Interviewer: Which surface of the target, a DUF982 domain-containing protein from Rhodobacterales, does this nanobody cover?

Target sequence: MPTSPRIPFDQMPAPQQAGILCNDPRFQRFAAMRCGLPGQQFGETAAAAYLRNCCKITSRNALSTDPTAAKAFEALKTSFDGWTGKQAMPRGKGR

Starting nanobody: QVQLVESGGGVVQPGRSLRLSCAASGFTSSNDVMGWYRQAPGKQRELVASILDFIGLINYADSVKGRFTISRDNSKNTMYLQMNSLKPEDTAVYYCAKGTIGPSGGKKKYWGQGTQVTVSS

Co-folded model of the target and the binder:
Amino acid sequence: MPTSPRIPFDQMPAPQQAGILCNDPRFQRFAAMRCGLPGQQFGETAAAAYLRNCCKITSRNALSTDPTAAKAFEALKTSFDGWTGKQAMPRGKGR
Amino acid sequence: QVQLVESGGGVVQPGRSLRLSCAASGFTSSNDVMGWYRQAPGKQRELVASILDFIGLINYADSVKGRFTISRDNSKNTMYLQMNSLKPEDTAVYYCAKGTIGPSGGKKKYWGQGTQVTVSS
Repeated sequence: MPTSPRIPFDQMPAPQQAGILCNDPRFQRFAAMRCGLPGQQFGETAAAAYLRNCCKITSRNALSTDPTAAKAFEALKTSFDGWTGKQAMPRGKGR
Repeated sequence: QVQLVESGGGVVQPGRSLRLSCAASGFTSSNDVMGWYRQAPGKQRELVASILDFIGLINYADSVKGRFTISRDNSKNTMYLQMNSLKPEDTAVYYCAKGTIGPSGGKKKYWGQGTQVTVSS
């Protein structure tokens, strides 16, 4: 296991945060639900397309350079956090 | 102003084909979910087909799989429903719909006025 310090998620650049979210199975399920397909199995590619569509961008780097895209990304993260707080939490995650 | 206008409905014999069109205008930005719904007399409106171009997914109701094909021409801002091998049970008013997908969970859905499809002997 690497012993390097980890940067807290909230301190990472937005493009890196987006990459992490798109590989998160919870975000993938959230994206499918938000597209009206809650039973559809989304992977990283579909989640990334959903994220880019929500933020009106073609490249994740725009999350760092376009204030409108950055604001949409913050709203998306807030919506996802709210959704995770509504899920049953067998891992002990608080509501 | 936002408009969805359906066309292409009519009366046809079973086994024949129709192509419905949905022209969209007045939308300022989004590549959202678009789809076709239908409502037969005395029944609730049901989803027939939907298209999410930005992820390359198309969904069909089981009752129309293999017979109907949804597509879009973004250069004309128009969605199509090719309906082959029509059956009397396909008789309904067909509606075009467009829903928003936004970062905060947009709920706005826009509907056309509908186009009648009647399949009878």

Designer: It covers a largely helical patch and an adjoining loop. Every structure and every verdict on binding here comes from computation, with no measurement behind it. Residues are numbered sequentially along each chain, without an antibody scheme.

Interviewer: Each step edits the incumbent, the best nanobody so far. What happens with I101->Y, where the CDR3 isoleucine rests against target C35 and Y50?

Designer: The variant is predicted to bind more weakly, and it has no reliable placement on the target. A tyrosine ring may be too bulky for the space that isoleucine fills.

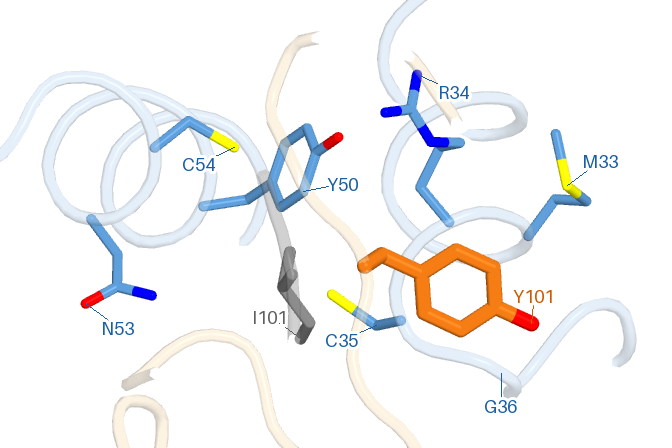
I101->Y near target C35, Y50 and N53, with the old side chain gray, the new one orange and target residues blue. Dashes in these pictures mark polar contacts in a single prediction; the description keeps to bonds found in a majority of the models.

Interviewer: In CDR2, F54 lies against target C35, A49, Y50 and N53. What does F54->Y do?

Designer: It underperforms in silico, leaving the complex uncertain. Tyrosine adds only a hydroxyl, but burying that group without a hydrogen-bond partner could be costly.

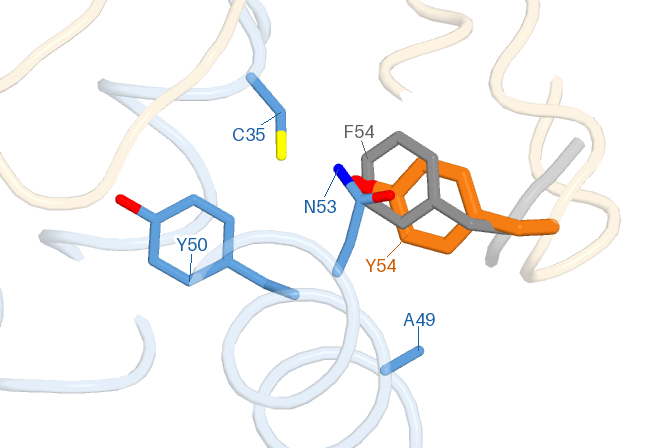
F54->Y beside target C35, A49, Y50 and N53.

Interviewer: And I101->L, back at the isoleucine touching target C35 and Y50?

Designer: Predicted affinity is about the same, so the starting design stays. Leucine keeps target C35 but loses Y50, while binder P103 loses its contact with target C54. An aliphatic side chain of the same size seems tolerable here.

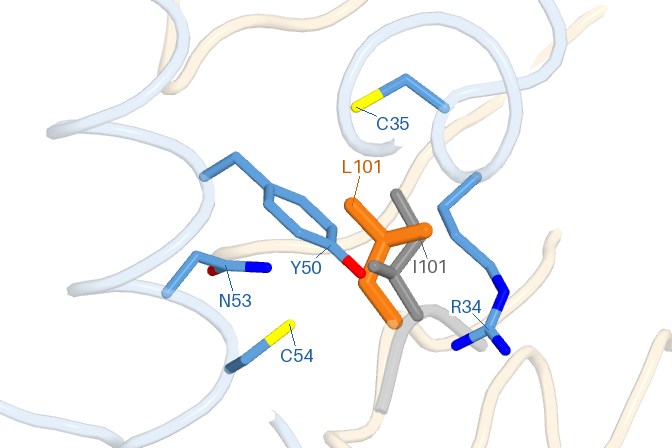
I101->L with target C35, Y50 and C54.

Interviewer: P103 in CDR3 nestles among target C54, A72, A75 and L76, and its backbone hydrogen-bonds to target R34 and S79. How does P103->V fare?

Designer: It is a predicted loss, with no dependable binding geometry. Valine is also nonpolar, so proline's compact ring or its restraint on the loop probably matters.

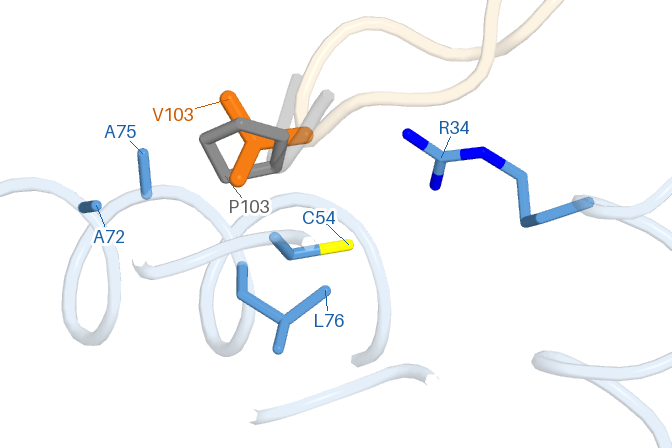
P103->V among target R34, C54, A72, A75 and L76.

Interviewer: The next step pairs V33->I in CDR1 with L52->I in CDR2. The valine only grazes target C35, and the leucine meets target C35 and L37.

Designer: The pair is predicted to bind more tightly and becomes the incumbent. Binder I33 now sits firmly against target C35, while binder I52 keeps only target L37. The extra carbon at 33 may fill a gap, but neither edit can be credited alone.

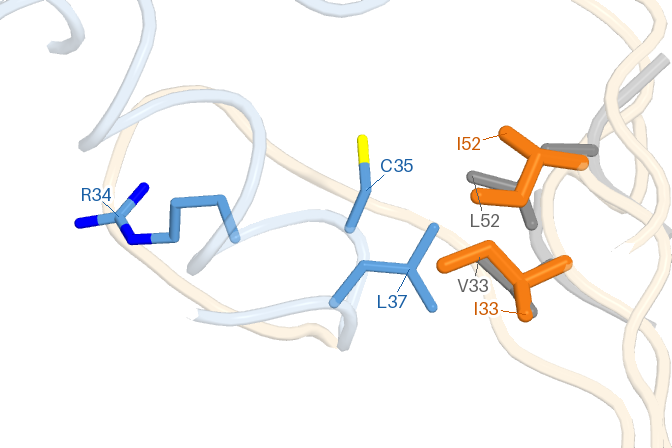
V33->I and L52->I near target R34, C35 and L37.

Interviewer: What about S104->Q in CDR3, where serine brushes target R34, A75 and S79?

Designer: That is inferior by the score. Glutamine does settle against target A75, so the contacts alone don't explain the result. Confining a long polar side chain may cost more than the contact returns.

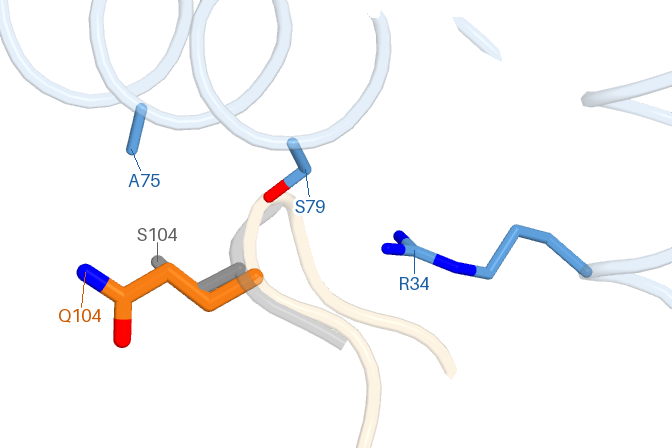
S104->Q beside target R34, A75 and S79.

Interviewer: F54->M replaces the ring lying against target C35, A49, Y50 and N53. What follows?

Designer: Predicted affinity is far lower, and no trustworthy pose emerges. Methionine is hydrophobic too, but its flexible chain probably cannot reproduce the broad, flat face of phenylalanine.

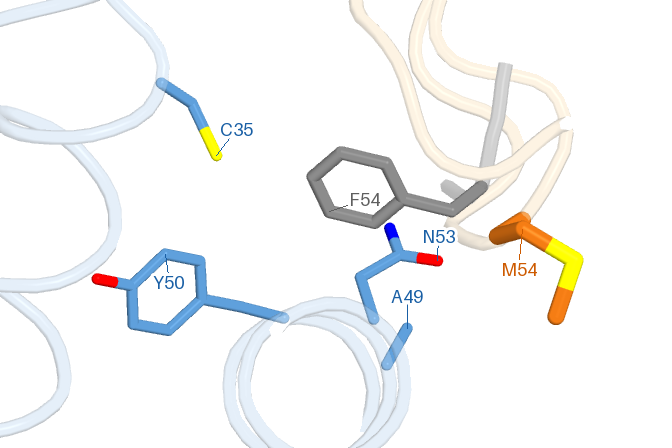
F54->M with target C35, A49, Y50 and N53.

Interviewer: Now I33->L comes with P103->E. The isoleucine contacts target C35; the proline contacts target C54, A72, A75 and L76, with a backbone hydrogen bond to S79.

Designer: Together they give a large predicted loss, and the new contacts cannot be read reliably. A charge in proline's nonpolar site is a plausible cause, though the leucine may contribute.

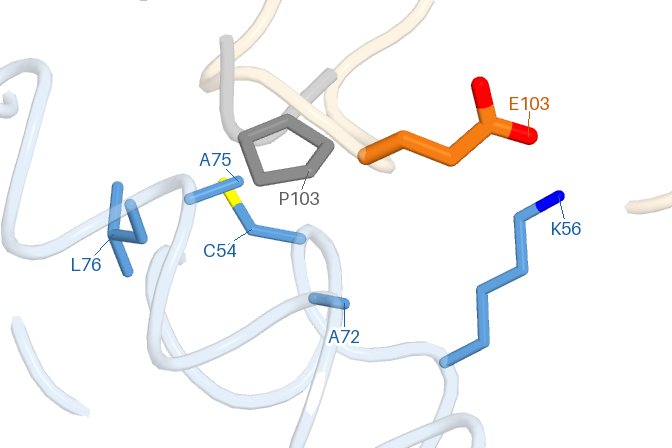
P103->E near target C54, K56, A72, A75 and L76.

Interviewer: How about L57->K with P103->Q? The CDR2 leucine skims target L37, Q40 and F42, and the proline occupies that same nonpolar site.

Designer: This variant underperforms in silico. Lysine still skims target L37 and Q40, but glutamine retains only a faint touch on target A72. Losing proline's packing and backbone hydrogen bond looks the likelier cause, although the edits aren't separated.

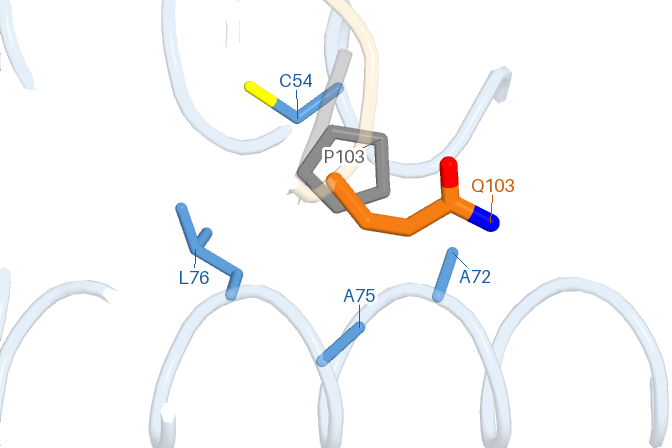
P103->Q among target C54, A72, A75 and L76.

Interviewer: I52 and N59, both in CDR2, lean on target L37. What comes of I52->R with N59->I?

Designer: The design is predicted to bind far more weakly, and its position on the target is unresolved. A long, charged arginine may fit poorly beside the target's leucine, but either edit could be responsible.

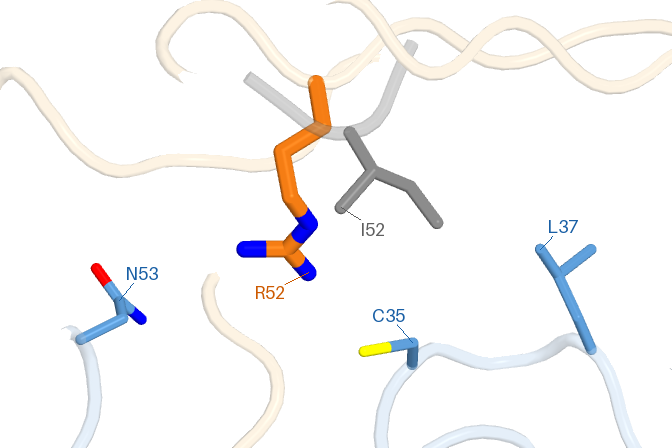
I52->R laid onto the earlier design's pose, near target C35, L37 and N53.

Interviewer: Take L57->S on its own, at the leucine that lightly touches target L37, Q40 and F42.

Designer: It outperforms the incumbent in silico and is carried forward. Serine makes no lasting target contact, so no new interaction accounts for this. Perhaps a small polar residue suits the rim better than a leucine with little to bury against.

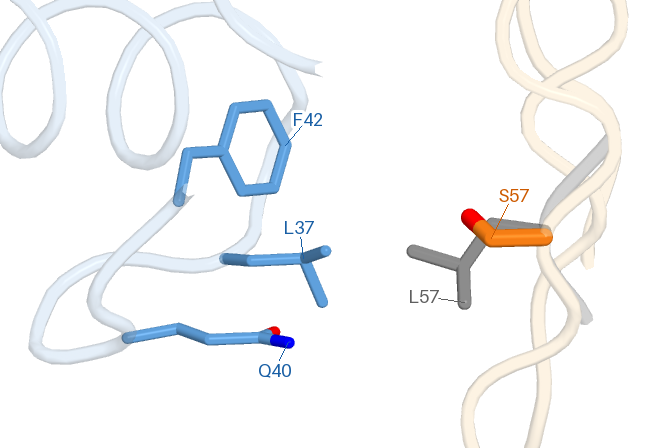
L57->S beside target L37, Q40 and F42.

Interviewer: Binder S50, in CDR2, has no consistent contact with the target. What does S50->M do?

Designer: It brings a predicted gain and joins the incumbent. Methionine reaches G36 and L37 in the target's loop, while binder I52 eases off that leucine. The longer nonpolar side chain probably covers surface that serine cannot reach.

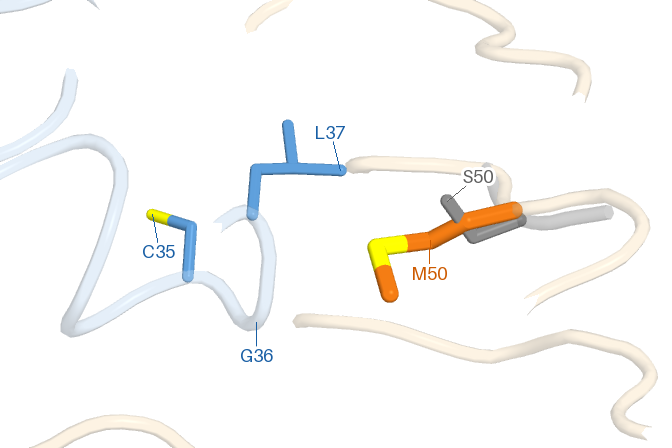
S50->M with target C35, G36 and L37.

Interviewer: Then come N59->R and S104->G. The asparagine rests on target L37, and the serine grazes target R34, A75 and S79.

Designer: Predicted affinity is lower. Arginine keeps target L37 and hydrogen-bonds to Q40, glycine forms a backbone-to-backbone hydrogen bond with target C54, and binder I52 gains contact with target C35. However, binder P103 loses its backbone bond to target S79. That loss, or a floppier CDR3, may outweigh the additions.

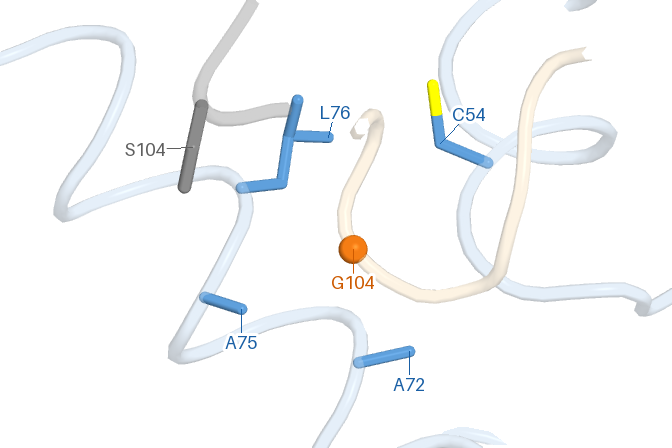
S104->G near target C54, A72, A75 and L76, with the old binder laid onto the new pose.

Interviewer: What is the result of F54->P, at the ring contacting target C35, A49, Y50 and N53?

Designer: It is far inferior by the score, with no convincing arrangement of the two proteins. Proline removes the aromatic surface and restricts the backbone, and either change could disturb CDR2.

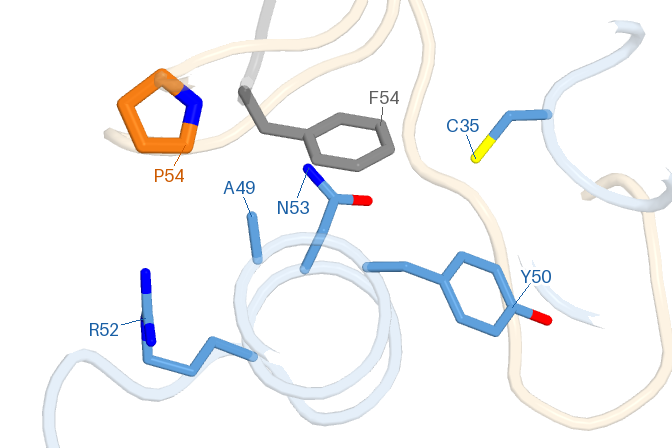
F54->P beside target C35, A49, Y50 and N53.

Interviewer: And I52->P with N59->Q? By now the isoleucine only brushes target C35, L37 and F42, while the asparagine still leans on L37.

Designer: The predicted loss is large, and the interface cannot be placed with confidence. Proline lacks a backbone amide hydrogen and might distort the approach to binder F54, though the glutamine's share is unknown.

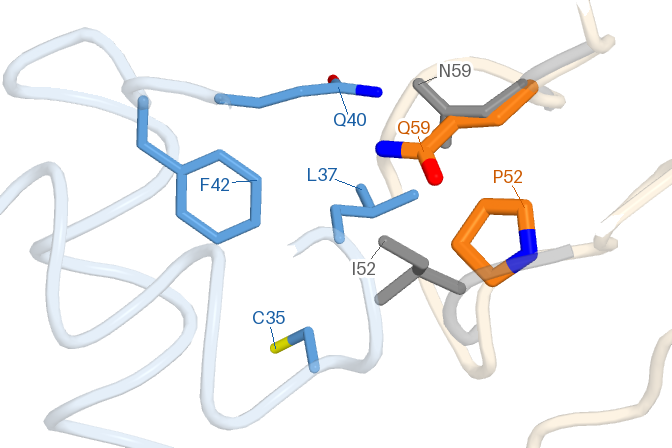
I52->P and N59->Q laid onto the earlier design's pose, near target C35, L37, Q40 and F42.

Interviewer: I101->K changes the isoleucine against target C35 and Y50. How does it compare?

Designer: It is predicted to bind far more weakly, without a settled pose. Burying lysine's charge is probably unfavorable. Taken with the tyrosine and leucine results, this suggests a site for a medium-sized aliphatic residue.

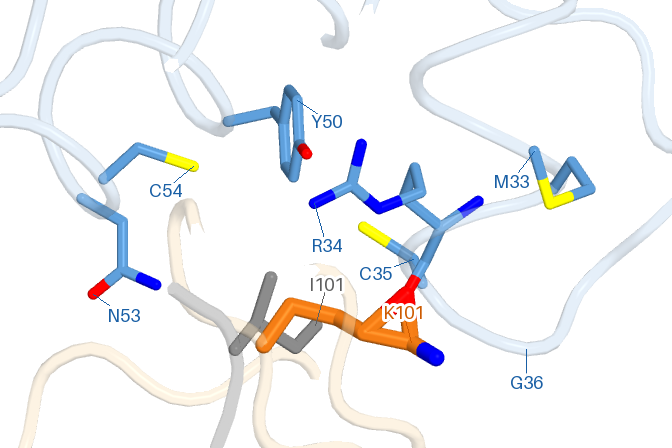
I101->K with target R34, C35, Y50 and N53.

Interviewer: F54->Y comes up on the present incumbent, where the ring still meets target C35, A49, Y50 and N53. What happens in this setting?

Designer: It underperforms by a wide margin in silico, again with no reliable complex. The edits carried forward apparently do nothing to accommodate the hydroxyl.

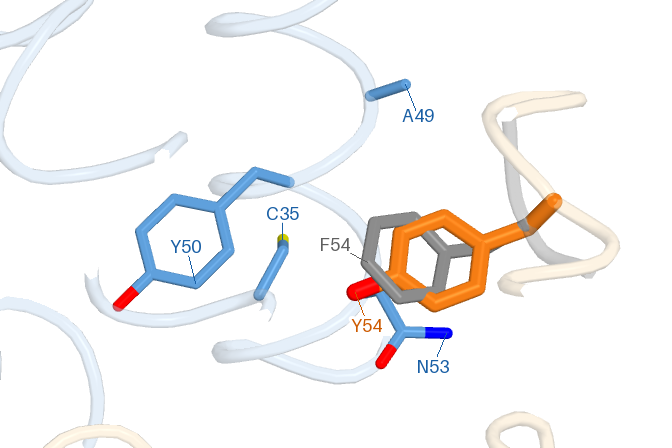
F54->Y among target C35, A49, Y50 and N53.

Interviewer: What about I33->V with S104->T? The isoleucine now just grazes target C35, and the serine lightly touches target R34, A75 and S79.

Designer: The two designs are about level by the score, so the incumbent stays. Both new residues keep those faint contacts. Binder I101 gains a backbone hydrogen bond to target N53 and loses its packing against target C35, changes that may offset each other.

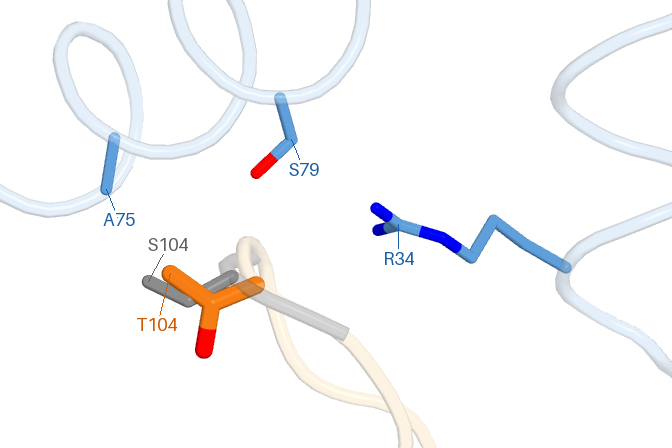
S104->T beside target R34, A75 and S79.

Interviewer: And F54->S, at the phenylalanine set against target C35, A49, Y50 and N53?

Designer: Predicted affinity is much lower, and the binding geometry is uncertain. Small, polar serine presumably leaves the ring's space unfilled.

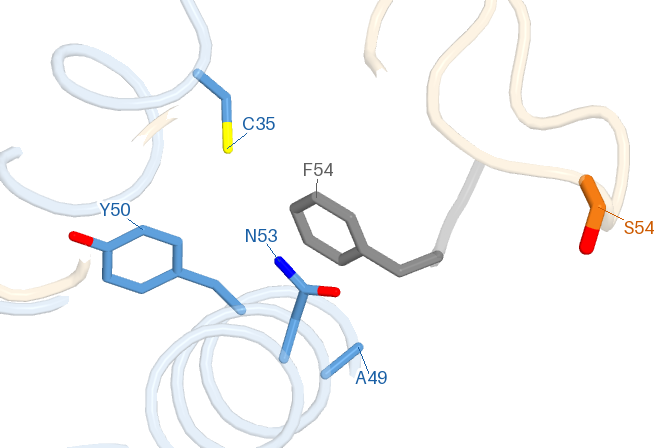
F54->S laid onto the earlier design's pose, with target C35, A49, Y50 and N53.

Interviewer: Which design ranks highest overall?

Designer: The one carrying V33->I, L52->I, L57->S and S50->M. It is predicted to bind far more tightly than the start, and its modelled interface is confident.

Final nanobody: QVQLVESGGGVVQPGRSLRLSCAASGFTSSNDIMGWYRQAPGKQRELVAMIIDFIGSINYADSVKGRFTISRDNSKNTMYLQMNSLKPEDTAVYYCAKGTIGPSGGKKKYWGQGTQVTVSS

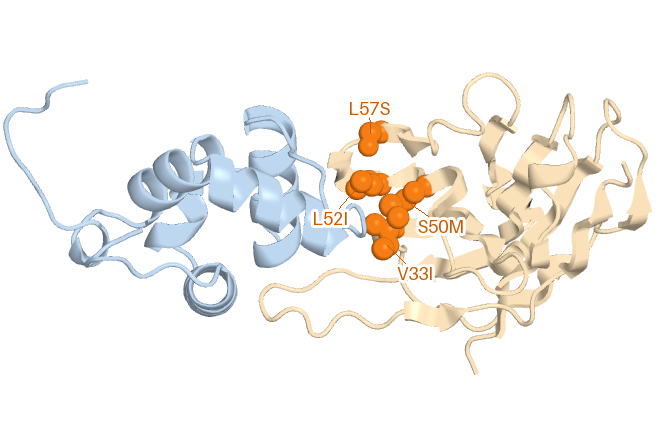
The whole final complex, with the target pale blue, the binder pale orange and side chains that differ from the start as orange spheres.

Interviewer: So what does this target want from a binder?

Designer: The predictions favor a closely fitted nonpolar core. That means phenylalanine at binder 54 against target C35, A49, Y50 and N53, and isoleucine or leucine at binder 101 beside target C35. At binder 103 they favor proline against target C54, A72, A75 and L76, with backbone hydrogen bonds to R34 and S79.

Around that core, they favor methionine at binder 50 over target G36 and L37, and a small polar serine at binder 57. In the final model, binder I55 also meets target F42 and A46, binder N59 meets target L37, and binder D32 hydrogen-bonds to target N53, though no step isolates their contributions.

On the binder, the predictions argue against replacing F54 or P103, putting a charge or an aromatic ring at 101, or lengthening 104 to glutamine. Arginine and proline at 52 are suspect too, on the evidence of paired edits only. Added contacts do not by themselves mean higher predicted affinity, so each should be weighed against what it disturbs.